The starting design is a nanobody that sits against the helices of tubulin-specific chaperone A from Percomorphaceae, its CDR2 pairing with the target's N-terminal strand.

Target sequence: MREAVHSGLCLSLPLTTIRLLPVVERRLAKEESTYKTEAKEQEEKIERMKAEAGDEYVIKKQMEVLQESKMMIHDSHRRLVTAHSALVQILETEEDLNESEEYKEAKNILDSLKSVM

Starting nanobody: DVQLVESGGGLVQPGGSLRLSCAASGRIIRTLYMGWFRQAPGKEREFVVAIVDGIIIEDAVSLEGRFTISRDNAKNTVYLQINSLRPEDTAVYYCASGGRVLNPDGSGSVHRHYWGQGTLVTVSS

Modelled complex:
């Protein structure tokens, strides 16, 4: 997985972390959402195949794909919770940076992602 | 006490390649990120690339595909493969890391950030 940021002048390591970690959180939230959508679509596909008396072997293979998507949902969520917790702790530790634009943006992203946790 | 030890720098001709290594040691509970910065002569230190929880975040300018980061979690080591080296890549390359570490006095843990000493890469014709 790859993300790009605009670099400017080198920030301190705390500010760099505060700038980068929200990128990770947003990516993980998007991945979780994408896998949820894929799983829902796969469930609907499987139900249509069953209603049309589809090949049991093909249906079984599609169910295996569905299970993989569900595992990816759980993996993405677990990683999101970990990244979220790390961001909370870093913002608490670096409270002296609270006037920086990076800190304010990170706080906003942290707050916007609480509902997904 | 966490230490970052870089290696792999040296003198190389344009078009060459180098692989930099950075090994982290110490009482680390959880590594949040490891990454690379560089400082060319007379310039400010600039961000190059990092791995944050398995996600690679790179400077937009360096998206030319010449810089490849990888991590060996078992060795707590990060690598930077630099290909097609150019004179403008001449810089001191610094490893950086952050994560949860044990306090030396046993009073729990805290989030810390660390720099390595740097390894010099010189690209000259």
């Amino acid at each position: 997985m790859r993300e790009a940021v605009h670099s400017g002048l080198c920030l301190s390591l705390p500010l760099t972390t505060i700038r980068l970690l929200p990128v990770v959180e947003r990516r993980l939230a998007k991945e979780e959402s994408t896998y949820k959508t894929e799983a829902k679509e796969q469930e609907e596909k499987i139900e249509r195949m069953k209603a049309e008396a589809g090949d049991e072997y093909v249906i079984k293979k599609q169910m295996e794909v569905l299970q993989e998507s569900k595992m990816m949902i759980h993996d993405s969520h677990r990683r999101l919770v970990t990244a979220h917790s790390a961001l909370v702790q870093i913002l608490e530790t670096e409270e002296d940076l609270n006037e920086s634009e990076e800190y304010k943006e990170a706080k906003n992203i942290l707050d916007s992602l609480k509902s997904v946790m | 006490d966490v230490q970052l030890v870089e290696s792999g720098g040296g003198l190389v001709q344009p078009g060459g390649s180098l692989r930099l290594s950075c090994a982290a040691s110490g009482r680390i509970i959880r590594t949040l990120y490891m990454g690379w910065f560089r400082q060319a002569p007379g310039k400010e230190r600039e961000f190059v690339v990092a791995i944050v929880d398995g996600i690679i975040i790179e400077d937009a300018v360096s998206l030319e595909g010449r810089f490849t980061i990888s991590r060996d979690n078992a060795k707590n080591t990060v690598y930077l493969q630099i290909n097609s080296l150019r004179p403008e890549d001449t810089a001191v390359y610094y490893c950086a890391s952050g994560g949860r570490v044990l306090n030396p006095d046993g009073s729990g843990s805290v989030h810390r950030h660390y720099w390595g000493q740097g390894t010099l890469v010189t690209v000259s014709s």

In CDR2, Ile55 and Ile57 rest on the target helix from Leu20 to Leu28, while framework and CDR3 side chains surround target Leu13. Numbering is sequential along each chain, not by an antibody scheme. Every structure and outcome here is a prediction model's judgement, not a laboratory measurement. All replacements are in the nanobody, and each variant is compared with the parent, the best design so far.

Problem: Ile56 pairs its backbone with target Met1 and Glu3 and leans on Arg2; Ala96 touches target Leu13. What does Ile56→Lys/Ala96→Ser do?

Solution: Predicted affinity falls steeply, and no reliable pose emerges. A positive charge beside target Arg2 or a hydroxyl against Leu13 could be responsible.

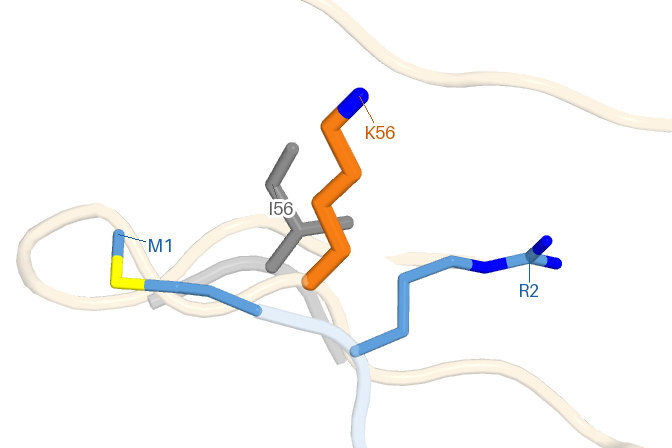
Ile56→Lys near target Met1 and Arg2, with the old side chain gray, the new one orange and target residues blue. Dashes in these pictures mark polar contacts in a single prediction; the text follows the consensus of the predictions, so the two can differ.

Problem: Asp53 salt-bridges target Arg79, Ile56 pairs with the target strand, and Ile55 and Ile57 cover target residues including Leu20, Val23 and Val24. How does Asp53→Asn/Ile55→Phe/Ile56→Val/Ile57→Arg fare?

Solution: It ranks far lower and cannot be placed with confidence. Arginine in a hydrophobic patch is a plausible cause, though it is not tested alone.

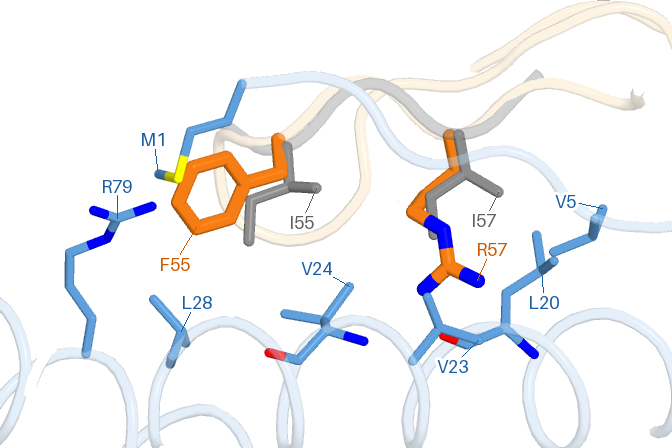
Ile55→Phe/Ile57→Arg beside target Leu20, Val23, Val24 and Leu28.

Problem: Glu58 pairs with target Glu3 and Val5, Asp59 and Arg100 hydrogen-bond to target Ser7 and Gln89 respectively, and Ala96 meets target Leu13. What follows from Glu58→Asp/Asp59→Asn/Ala96→Trp/Arg100→Leu?

Solution: The modelled interface deteriorates. In a shifted pose, Asp58 leaves the strand, Asn59 bonds to target Gly8, Trp96 spans target Leu13, Thr16 and Leu20, and Leu100 meets target Thr82. The added packing apparently does not repay the lost pairing.

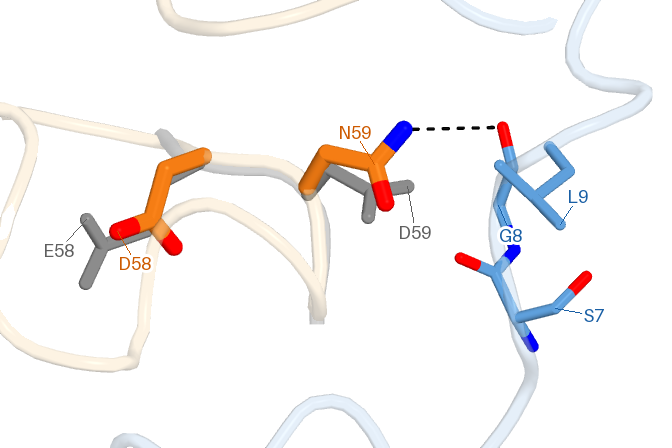
Glu58→Asp/Asp59→Asn with target Ser7, Gly8 and Leu9.

Problem: Tyr33 rests on target Thr17, and Tyr114 grazes target Leu13. What about Tyr33→Arg/Tyr114→Glu?

Solution: The predicted effect is strongly negative, leaving no dependable pose. Charges may suit this largely nonpolar stretch less well than rings do.

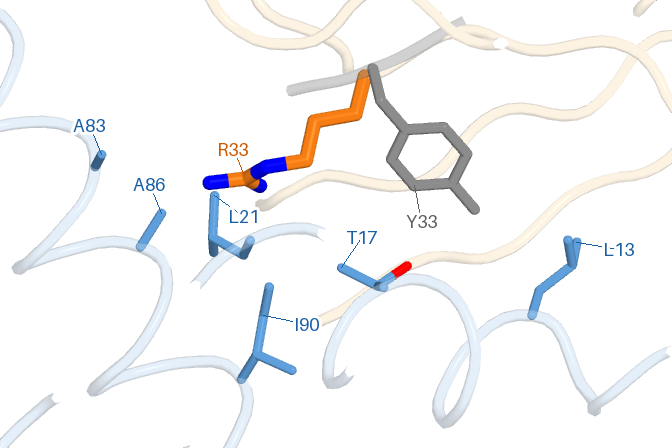
Tyr33→Arg among target Leu13, Thr17 and Leu21.

Problem: Leu32 touches target Leu21, Tyr33 target Thr17, and Ile57 target Val5, Leu20 and Val23. His113 covers target Leu13 and Pro14 and bonds to Thr17. Where does Leu32→Gly/Tyr33→Asn/Ile57→Pro/His113→Lys rank?

Solution: Far lower, with its placement uncertain. Several packing groups vanish together, and proline probably distorts the CDR2 strand.

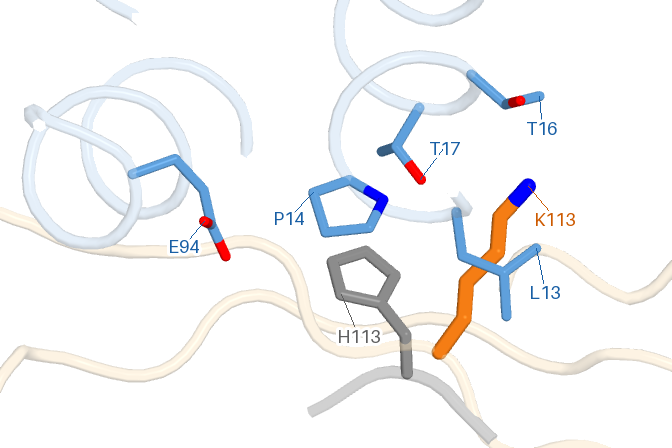
His113→Lys near target Leu13, Pro14 and Thr17.

Problem: Asp53 holds target Arg79 through a salt bridge and a backbone hydrogen bond. What happens with Asp53→Ala alone?

Solution: Predicted affinity rises, and this variant becomes the parent. Ala53 settles on target Ala86, while framework Phe37 and Phe47 gain target Ser12 and Cys10. The salt bridge is evidently dispensable, perhaps because it does not repay stripping water from the carboxylate.

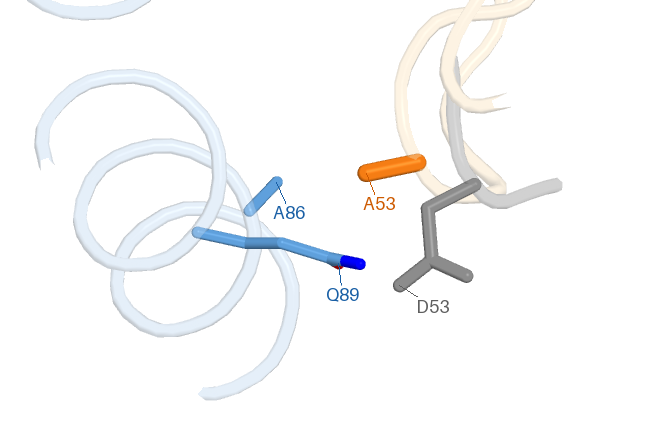
Asp53→Ala beside target Ala86 and Gln89.

Problem: Glu58 salt-bridges target Arg2, lies against Ala4 and pairs with Glu3 and Val5. Does Glu58→Asp, which keeps the charge, matter?

Solution: Yes, the predicted effect is negative. Asp58 keeps the salt bridge and the bond to target Val5 but loses Glu3, and the nanobody's Ala60 loses its own bond to Val5. In this parent, the shorter side chain seems to loosen the pairing.

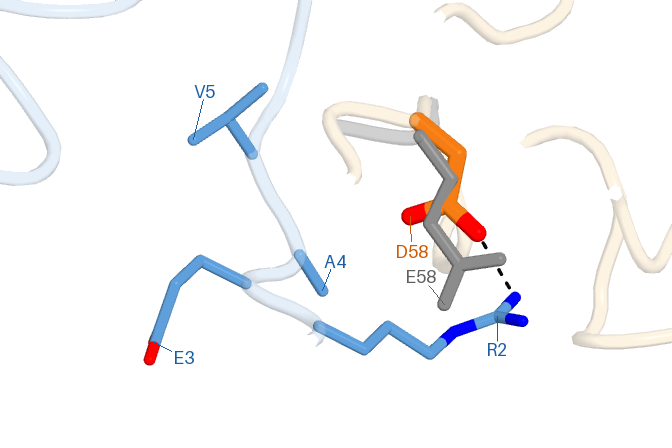
Glu58→Asp along target Arg2, Glu3, Ala4 and Val5.

Problem: Arg30 skims target Gln89 and Thr93; His111 now touches target Thr93 and bonds to Glu94. What does Arg30→Glu/His111→Tyr bring?

Solution: The modelled interface improves, and both replacements are kept. The pose shifts, with Glu30 hydrogen-bonding to target Thr82 and Tyr111 lying across target Ala86, Gln89 and Ile90. Either the new bond or the broader ring may seat the nanobody better on this helix.

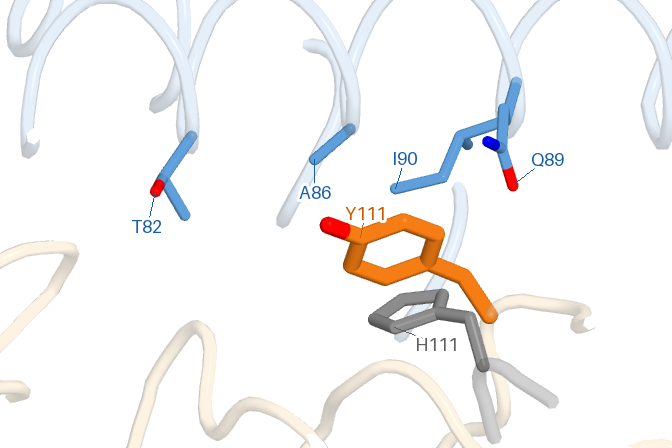
His111→Tyr with target Ala86, Gln89 and Ile90.

Problem: Tyr33 now only brushes target Leu13 and Thr17, and Val52 sits on target Val24. How does Tyr33→Glu/Val52→Phe compare?

Solution: It ranks far lower and adopts a different pose. Glu33 bonds to target Thr17, while Phe52 lands on target Ala86, Gln89 and Ile90. The ring may be too large for valine's site, although every variant that removes Tyr33 has also fared poorly.

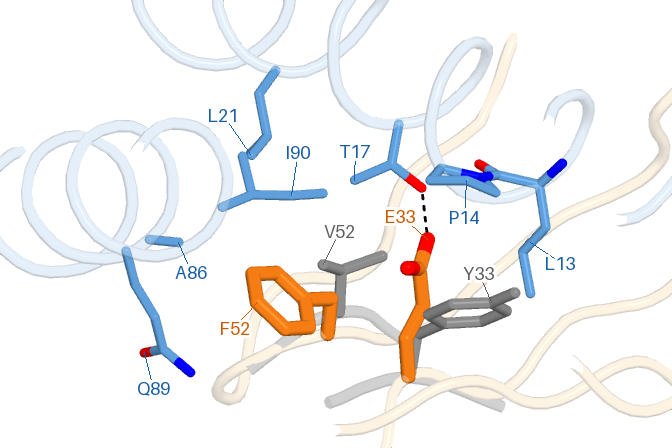
Tyr33→Glu/Val52→Phe with target Leu13, Thr17, Ala86 and Ile90.

Problem: Leu32 contacts target Leu21 and Ala86, Glu58 holds target Arg2, Glu3 and Val5, Asp59 grazes target Val5 and Ser7, and Gly98 has no steady partner. What comes of Leu32→Val/Glu58→Asp/Asp59→Arg/Gly98→Leu?

Solution: The predicted effect is positive, giving a new parent. Val32 keeps target Ala86, Arg59 rests on target Gly8, Leu98 lightly reaches target Leu21 and Ile90, and Tyr33 gains a hydrogen bond to target Thr17. Asp58 retains both backbone pairings here, so its earlier cost seems to depend on context. No single replacement can be credited.

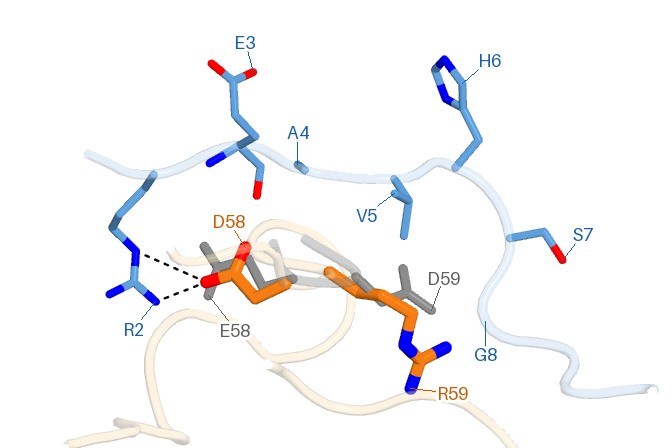
Glu58→Asp/Asp59→Arg along target Arg2 through Gly8.

Problem: Arg59 leans on target Gly8. What if Arg59→Gly removes the side chain?

Solution: Predicted affinity is about level, and the parent stays. Gly59 merely brushes target Val5, suggesting that the arginine contributes little.

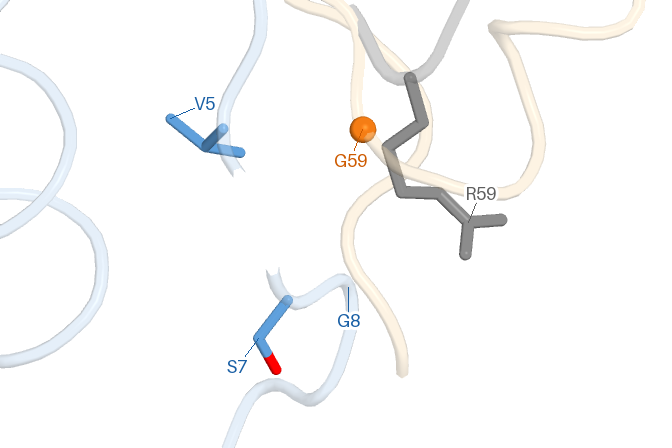
Arg59→Gly near target Val5, Ser7 and Gly8.

Problem: Ile55 covers target Val24, Arg27 and Leu28. What is the effect of Ile55→Val?

Solution: The ranking hardly moves, so Ile55 remains. Valine still reaches target Val24 and Leu28, trading Arg27 for Met1 and Glu3. Either branched hydrophobic residue appears adequate.

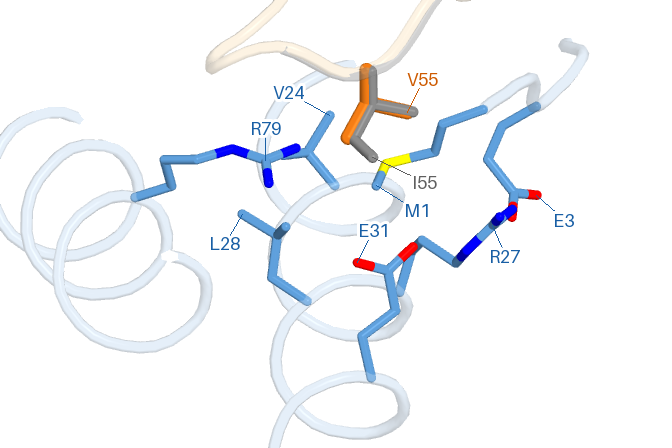
Ile55→Val among target Met1, Val24, Arg27 and Leu28.

Problem: Val32 touches target Ala86, Tyr33 bonds to target Thr17, Ile56 pairs with target Met1 and Glu3, and Ile57 covers target Leu20, Val23 and Val24. How does Val32→Trp/Tyr33→Phe/Ile56→Leu/Ile57→Pro do?

Solution: Predicted affinity falls, and the pose shifts. Trp32 adds target Gln89, and Phe33 touches target Thr17 without a hydrogen bond. Leu56 leaves the strand for target Arg27, which Pro57 scarcely reaches. Proline, with its constrained backbone, again may disrupt the pairing.

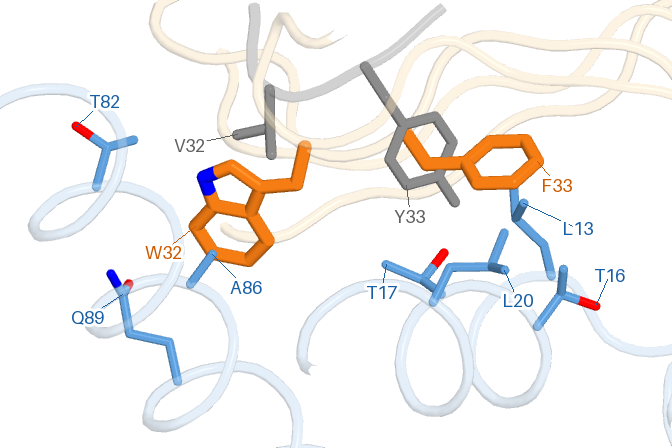
Val32→Trp/Tyr33→Phe with target Thr17, Ala86 and Gln89.

Problem: Asp58 holds target Arg2, Glu3 and Val5; His113 contacts target Leu13, Pro14 and Ile90 and bonds to Thr17. What does Asp58→Glu/His113→Arg change?

Solution: The modelled interface deteriorates sharply. Arg113 salt-bridges target Glu94 but loses the Thr17 bond, the pose shifts, and Glu58 moves from the strand to target Leu20. Since earlier parents accommodate Glu58, arginine is the likelier cause.

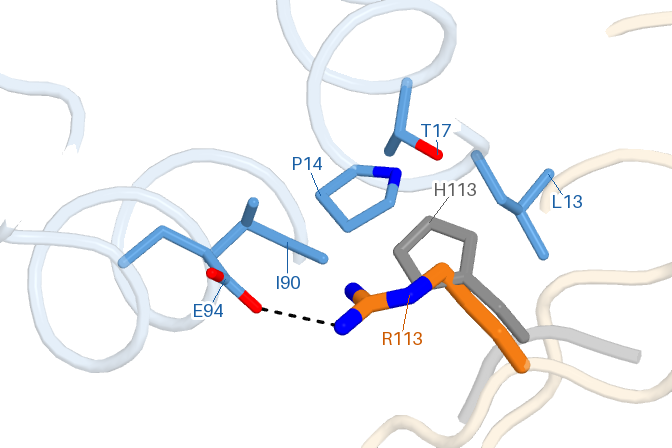
His113→Arg near target Leu13, Thr17 and Glu94.

Problem: The Ala53 backbone bonds to target Arg79, and Tyr111 lies on target Ser85, Ala86 and Gln89. Val110 and Tyr114 graze target Gln89 and Leu13 respectively. Where does Ala53→Gly/Val110→Thr/Tyr111→Arg/Tyr114→Leu land?

Solution: It ranks much lower, in a different pose. Gly53 only skims the helix around target Ala86, Arg111 moves to target Thr93, and Thr110 and Leu114 find no lasting partner. Losing the Tyr111 ring and making CDR2 more flexible could both contribute.

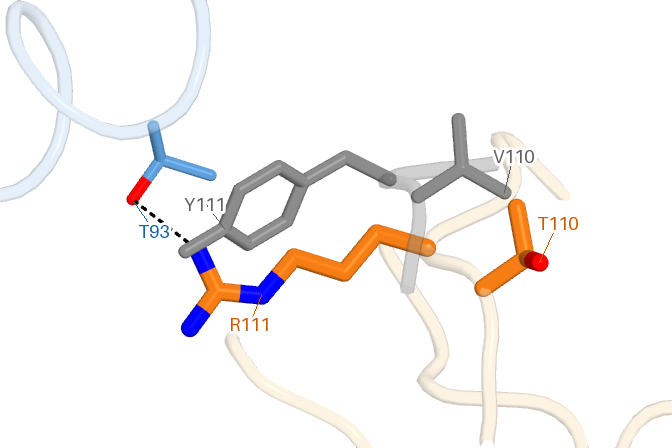
Val110→Thr/Tyr111→Arg with target Thr93.

The best design overall carries Arg30→Glu/Leu32→Val/Asp53→Ala/Glu58→Asp/Asp59→Arg/Gly98→Leu/His111→Tyr. It ranks far higher than the start, with a confidently predicted interface.

Final nanobody: DVQLVESGGGLVQPGGSLRLSCAASGRIIETVYMGWFRQAPGKEREFVVAIVAGIIIDRAVSLEGRFTISRDNAKNTVYLQINSLRPEDTAVYYCASLGRVLNPDGSGSVYRHYWGQGTLVTVSS

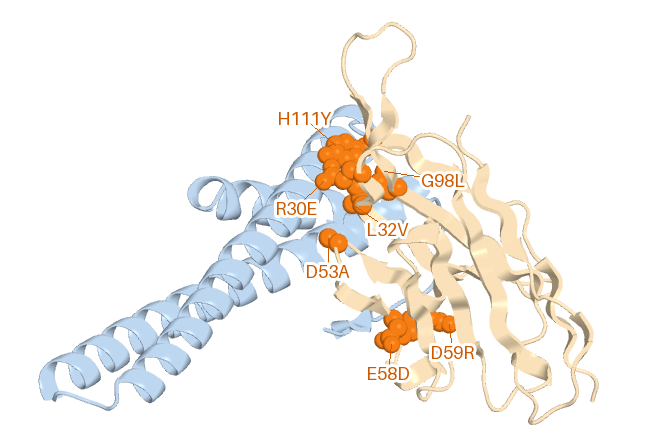
The final complex, with the target pale blue, the nanobody pale orange and side chains that differ from the start as orange spheres.

Against this target, the predictions favor a CDR2 that pairs with the N-terminal strand through positions 56 and 58, with an acid at 58 facing target Arg2. They favor branched hydrophobic residues at 52, 55 and 57 over the target helix from Leu20 to Leu28, and alanine over aspartate at 53. Position 59 appears tolerant.

Around target Leu13 and Thr17, the favored designs keep Phe37, Ala96 and Trp115 for nonpolar packing, and Tyr33 and His113 as rings that can hydrogen-bond. Along target Thr82 to Gln89, they pair a hydrogen-bond acceptor at 30 with an aromatic ring at 111. The choices to avoid, each seen only alongside other replacements, are proline at 57, bulky rings at 52 or 96, charge at 33, and lysine or arginine where tried at 56, 57, 111 and 113.